# A nanobody on the methionine-rich face of PCu(A)C

Let's begin with a methionine, a flexible, greasy, sulfur-bearing residue. It lies among several others on the copper chaperone PCu(A)C from Alginatibacterium sediminis, our target today.

Here is the target: MSISSFAAIEVSDGYFRATPPGAPNSAAFLNLKNTSDQTISLLSASSPIAKTTELHTMTMDGDVMQMRKLESIDVSAQSTVQLKPGGLHVMFFGLESPLVEGESQKLQLEFSDGSFQMLELPVQKVKMMH

And here is our starting nanobody: QVQLVETGGGLVQPGGSLKLSCAASGSITRAGTMGWYRQAPGKQRELVATMIVTLPFISEDSVKGRFTISRDNAKNTVYLQMNSLKPEDTAVYYCNAEKIPFSDEIYWGQGTQVTVSS

Folding the sequences together gives this model.
Amino acid sequence: MSISSFAAIEVSDGYFRATPPGAPNSAAFLNLKNTSDQTISLLSASSPIAKTTELHTMTMDGDVMQMRKLESIDVSAQSTVQLKPGGLHVMFFGLESPLVEGESQKLQLEFSDGSFQMLELPVQKVKMMH
Amino acid sequence: QVQLVETGGGLVQPGGSLKLSCAASGSITRAGTMGWYRQAPGKQRELVATMIVTLPFISEDSVKGRFTISRDNAKNTVYLQMNSLKPEDTAVYYCNAEKIPFSDEIYWGQGTQVTVSS
């Protein structure tokens, strides 16, 4: 018997990066709020917009860019993790078509508590902060 | 400002190998993303491979196992090693680069011709 439960992770402020011509890759950004008393991890993401989807982190150490694939993103009990430009993000390789500002695209997230969320997120330009 | 220069193209027999190079110069000191596209006569340009910092991605199943992308960050250069070349690999190969991932600033090279013919 399948038991349907409400996800303990609340997703907010999600969007896909709109792509300029010739960009082979893009990303999605969002907030993950864990309302439960247990750590819940984001295990994977997928979307029909791209051939491959991965979880990544990016940091700058001075002028040196560091980026690596993550197997998961942990969200501690009662905490929020932000996926943002220049930090944690969902990475899309090999876009099937350009991501056009003003449109929406689907994103599926898989969590360690066995839940899945299917989201429809807007495509927006990334604005870099000072 | 930023220039991308592709080299290494040429005429090669089926089964042969070529190594393409794409060097970035000008104000870009370290591109976050570099990659290769190709365009055969009468066809749309298609992604072949991309390298995000040190993370490679090969786009086409028909080239997986034959093509390898690599990068020398000290030289700000990306390479495409093409082995077991086939006539269908004949195309102009273009390099592109994005200085900072997701920054919308994409630079293109002028292309290098690869011709696989006996």

Numbering runs sequentially along each chain, without an antibody scheme. Every structure and outcome you will meet comes from a prediction, with no assay behind it.

That methionine is the target's Met67, a strand residue touched by both CDR2 and CDR3 of the binder. Around it, the target offers Met65, Met91 and Phe93, and farther out, Arg17 and a proline-rich loop. We compare each mutant with the best design so far.

## CDR3 beside Met128

In silico, the I100F mutant's affinity improves over the starting design. The binder's Ile100 has no steady partner, whereas phenylalanine reaches the target's Met128. An aromatic ring suits a methionine, which plausibly explains the gain, though the binder's Arg30 also settles against Met60 and Met65. We carry this change forward.

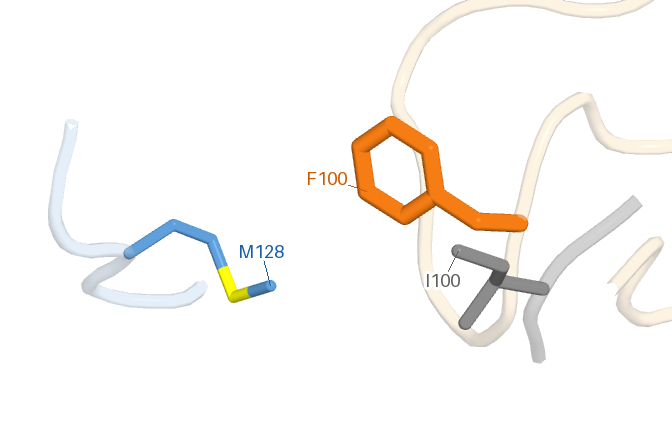
I100F near Met128, with the old side chain gray, the new one orange and target residues blue. Only one of the repeated predictions is pictured each time, with dashes for its possible hydrogen bonds; the text counts only contacts that most of the models share.

If we introduce F100V, what we see is looser predicted binding. Valine gives up the target's Met128 and only grazes Met65, and the binder's Arg30 loses its new packing. Being hydrophobic is apparently insufficient without reach, so Phe100 stays.

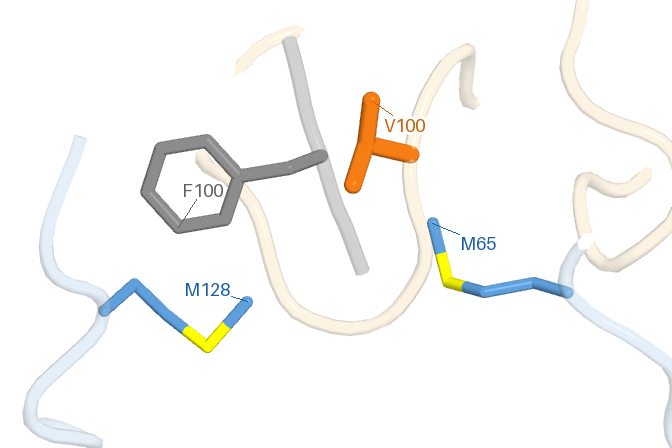
F100V with the target's Met65 and Met128.

## CDR2 and CDR1 around Met65 and Met67

From what the model says, L55R likely has little effect on binding. In CDR2, Leu55 lies against the target's His56 and Met67. Arginine keeps His56, trades Met67 for Phe93 and forms a salt bridge with Glu54. Gains and losses seem to cancel, and we keep leucine.

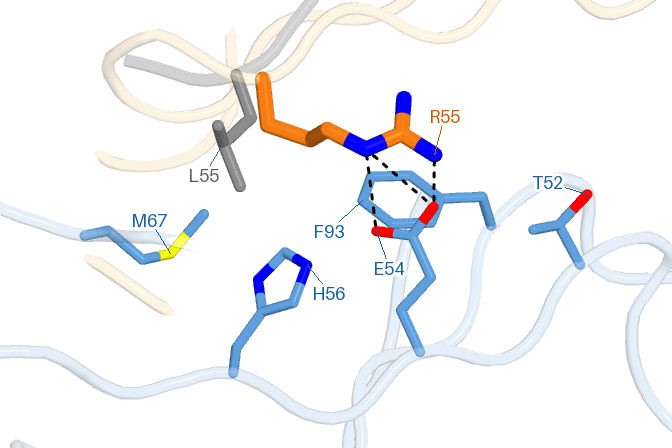
L55R with the target's Glu54, His56, Met67 and Phe93.

A note on I52V: predicted binding goes up. This CDR2 isoleucine touches the target's Asn25, Met67, Met91 and Phe93. Valine, one carbon smaller, keeps the hydrophobic partners and lets go of polar Asn25. Perhaps it fits more comfortably, but the contacts don't settle the matter, especially as the binder's Phe100 slips off Met128 here. Val52 joins the best design so far.

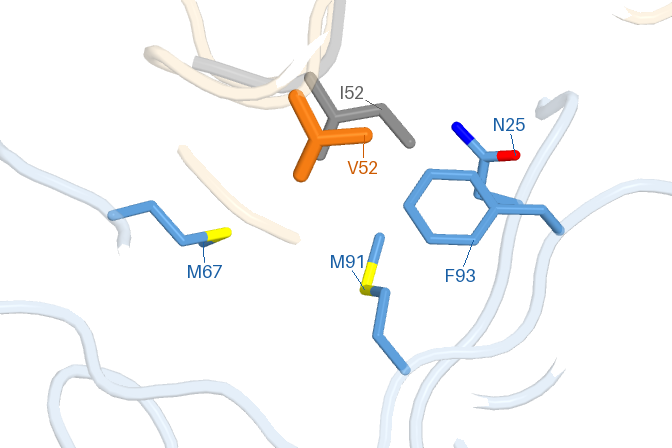
I52V with the target's Asn25, Met67, Met91 and Phe93.

Once R30Y is introduced, the modelled interaction persists essentially unaltered. In CDR1, Arg30 rests on the target's Met60 and Met65 and hydrogen-bonds to the backbone of Asp63. Tyrosine retains only Met65. Meanwhile, the binder's Phe100 regains Met128 and its Phe102 picks up Val126, which may compensate. We stay with arginine.

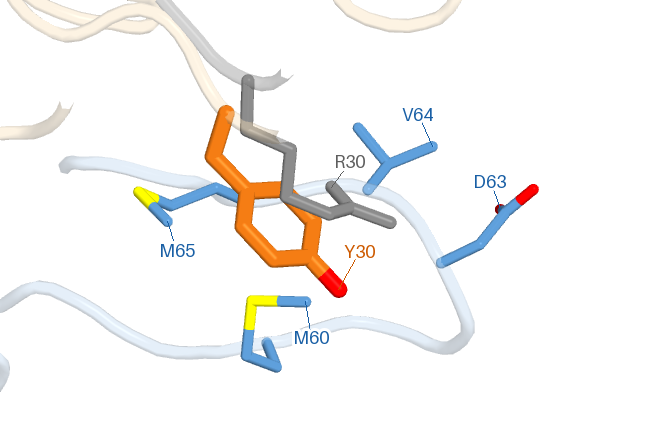
R30Y with the target's Met60, Asp63, Val64 and Met65.

Predicted binding to the target under T54N is improved. The binder's Thr54 already leans on the target's Gln66 and hydrogen-bonds to the backbone of Met67. Asparagine keeps both, packs against Met67 and adds a hydrogen bond to Gln66, a natural pairing since amides both donate and accept.

Over in CDR1, Thr29 also gains hydrogen bonds to the target's Asp63 and contact with Val64, while the binder's Phe57 leaves Phe93. The benefit may therefore extend along the strand. We carry Asn54 forward alongside Val52 and Phe100.

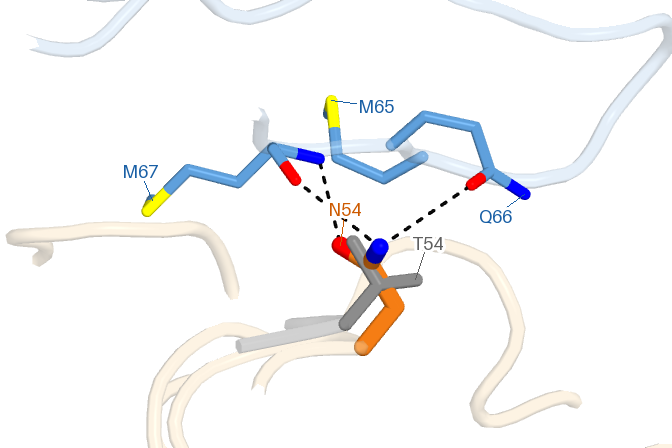
T54N with the target's Met65, Gln66 and Met67.

## The flanks, at Pro20 and Phe93

In silico, the I106E mutant's affinity declines sharply relative to the best design so far. Ile106, in CDR3, sits against the target's Pro20, while glutamate finds no lasting partner. A proline ring offers nothing to a carboxylate, so we have probably exchanged useful packing for an unpaired charge. The binder's Thr33 also comes off Pro24, and its Asn54 stops packing on Met67.

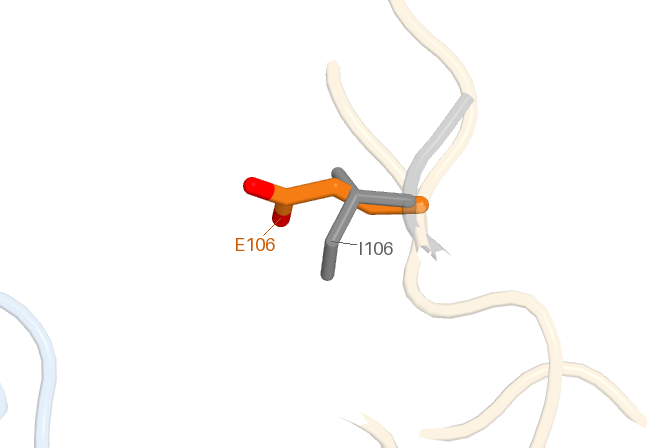
I106E, with the old binder laid onto the new pose and no target residue close enough to draw.

If we introduce L55R again, now with Val52 and Asn54 present, we see looser predicted binding. Here Leu55 touches the target's Met67 and Phe93. Arginine again bridges to Glu54 and touches Phe93, but gives up Met67. The binder's Phe102 loses Met67 too, and Ile58 loses Phe93, although Phe57 gains it.

So the same change is neutral in one background and costly in another, perhaps because more surrounding packing is disturbed this time. In neither does the salt bridge bring a net gain.

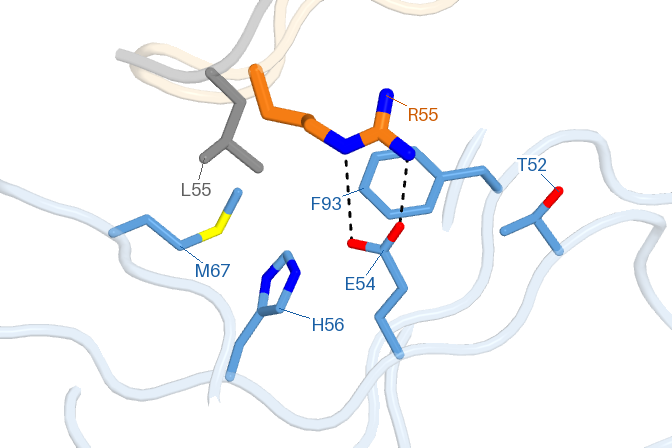
L55R in the Val52 and Asn54 background, with the target's Glu54, Met67 and Phe93.

## CDR1, CDR2 and the stretch from Asp63 to Met67

From what the model says, A31I likely diminishes binding a great deal. Neither alanine nor isoleucine makes steady contact from this CDR1 position, so direct contacts don't explain it. But the binder's Thr29 loses the target's Asp63 and Val64, and new contacts elsewhere fail to compensate. The bulkier, branched side chain may distort the loop.

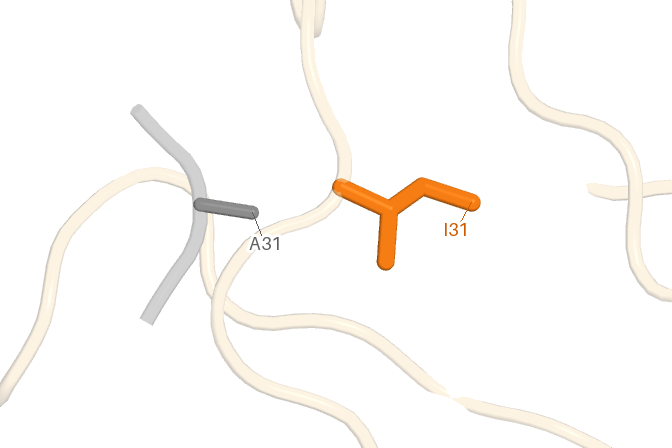
A31I, with the old binder laid onto the new pose and no target residue close enough to draw.

A note on T33F: predicted binding goes down. The binder's Thr33 touches the target's Pro24 and hydrogen-bonds to Asn25. Phenylalanine abandons both for Met67 and Met91. That sounds like good chemistry, yet the hydroxyl's bond is gone, and the binder's Thr29 again loses Asp63 and Val64. A small polar residue seems to fit better.

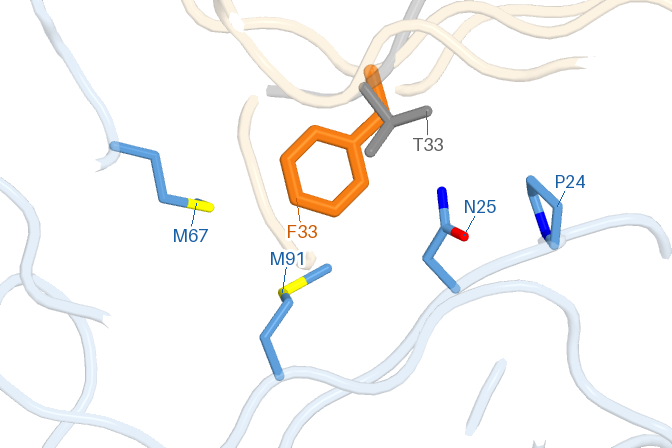
T33F with the target's Pro24, Asn25, Met67 and Met91.

Once T29Y is introduced, the modelled interaction weakens greatly. The binder's Thr29 hydrogen-bonds to the side chain and backbone of the target's Asp63, touches Val64 and pairs backbone to backbone with Met65. Tyrosine holds none of these steadily. It too has a hydroxyl, but presumably too far from the main chain to serve. The binder's Arg30 also loses Met60, and Val52 loses Met91.

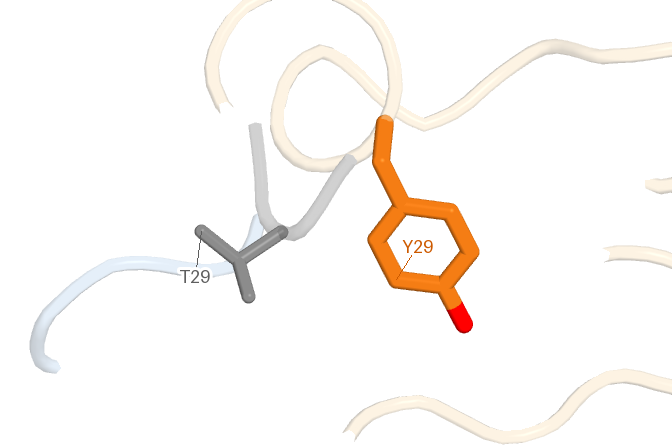
T29Y, with the old binder laid onto the new pose and no target residue close enough to draw.

Predicted binding under N54Y is severely impaired. Tyrosine still leans on the target's Gln66, but loses asparagine's hydrogen bonds to Gln66 and the Met67 backbone, along with the Met67 packing. The binder's Thr29 lets go of Asp63 and Val64 as well. Threonine and asparagine both bond to the backbone here, which suggests that this position needs a short polar side chain.

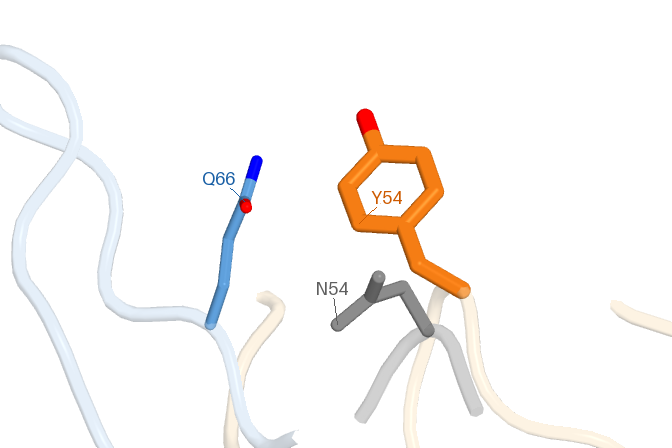
N54Y with the target's Gln66, the old binder laid onto the new pose.

## CDR3 across Met128, Pro20 and Arg17

In silico, the F100S mutant's affinity declines relative to the best design so far. Phe100, which touches the target's Met128 in this design, becomes a serine with no steady contact. The binder's Glu60 gains a salt bridge to Lys51, but its Thr29 loses Asp63 and Val64. As with valine, the side chain looks too short.

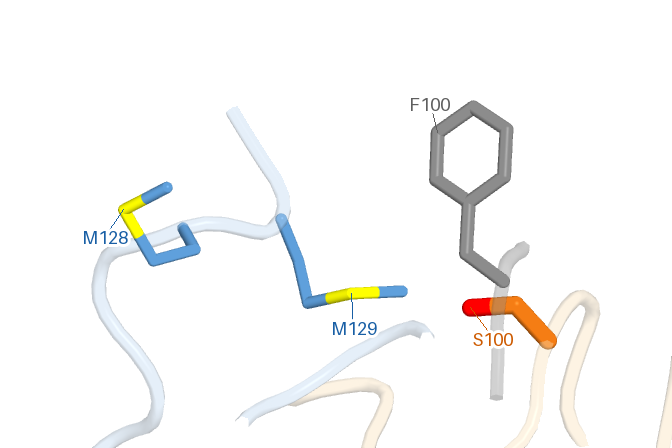
F100S with the target's Met128 and Met129.

If we introduce I106L, we see looser predicted binding. Leucine keeps the target's Pro20, adds Met128 and makes backbone hydrogen bonds with Lys127 and Met129. However, the whole pose shifts: the binder's Thr29 loses a bond to Asp63, Thr33 leaves Pro24, and Tyr37 loses its bond to Gly22. Even an isomer, it seems, can gain locally while unseating the rest.

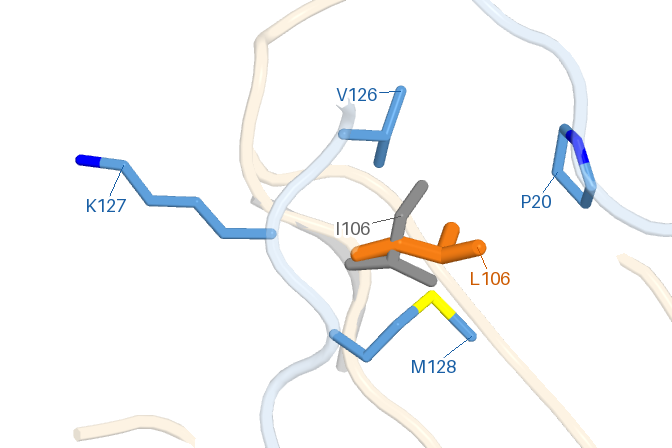
I106L with the target's Pro20, Val126, Lys127 and Met128, the old binder laid onto the new pose.

From what the model says, E98D likely diminishes binding considerably. Both glutamate and aspartate form a salt bridge from CDR3 to the target's Arg17. With the shorter aspartate, though, the pose moves. The binder's Phe100 now meets Arg17 and Phe29, while Arg30 loses Met60, Thr33 loses Pro24 and Asn54 stops packing on Met67. Keeping the bridge at shorter reach may pull the binder out of place.

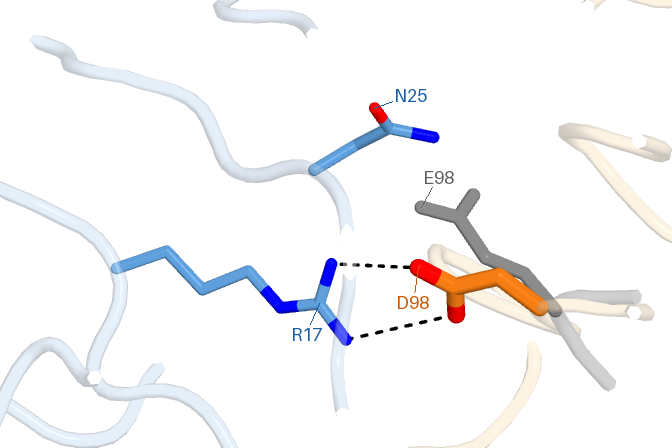
E98D with the target's Arg17 and Asn25, the old binder laid onto the new pose.

## The whole interface

The best design overall carries I100F, I52V and T54N. It is predicted to bind far better than the start, with a confidently modelled interface.

Here is its sequence: QVQLVETGGGLVQPGGSLKLSCAASGSITRAGTMGWYRQAPGKQRELVATMVVNLPFISEDSVKGRFTISRDNAKNTVYLQMNSLKPEDTAVYYCNAEKFPFSDEIYWGQGTQVTVSS

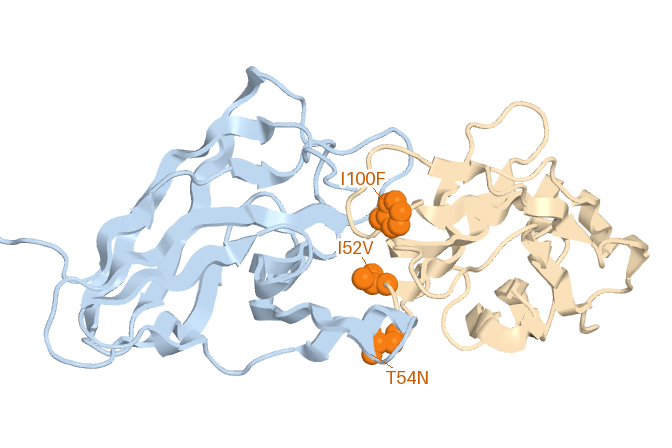
The final complex, with the target pale blue, the binder pale orange and side chains that differ from the start as orange spheres.

So what does this target want? The predictions favor hydrophobic cover over its Met67, Met91 and Phe93, supplied by a compact valine at binder position 52 and a leucine at 55. The binder's Phe102 also spreads from Arg17 to Met67 and Met91, although no mutant tests it. Toward the edges, they favor phenylalanine at 100 for the target's Met128, isoleucine at 106 for Pro20, and the full length of glutamate at 98 for Arg17.

Around that packing, the predictions favor short polar side chains on the binder: Thr29 for the target's Asp63, Asn54 for Gln66 and the Met67 backbone, and Thr33 for Asn25. Position 30 accepts either arginine or tyrosine.

They argue against aromatic bulk at binder positions 29, 33 and 54, against isoleucine in place of Ala31, against small residues at 100, and against glutamate facing the target's Pro20. Above all, they favor keeping the binder seated along the stretch from Asp63 to Met67, since many mutants with weaker predicted binding lose their grip there, even as they gain contacts elsewhere.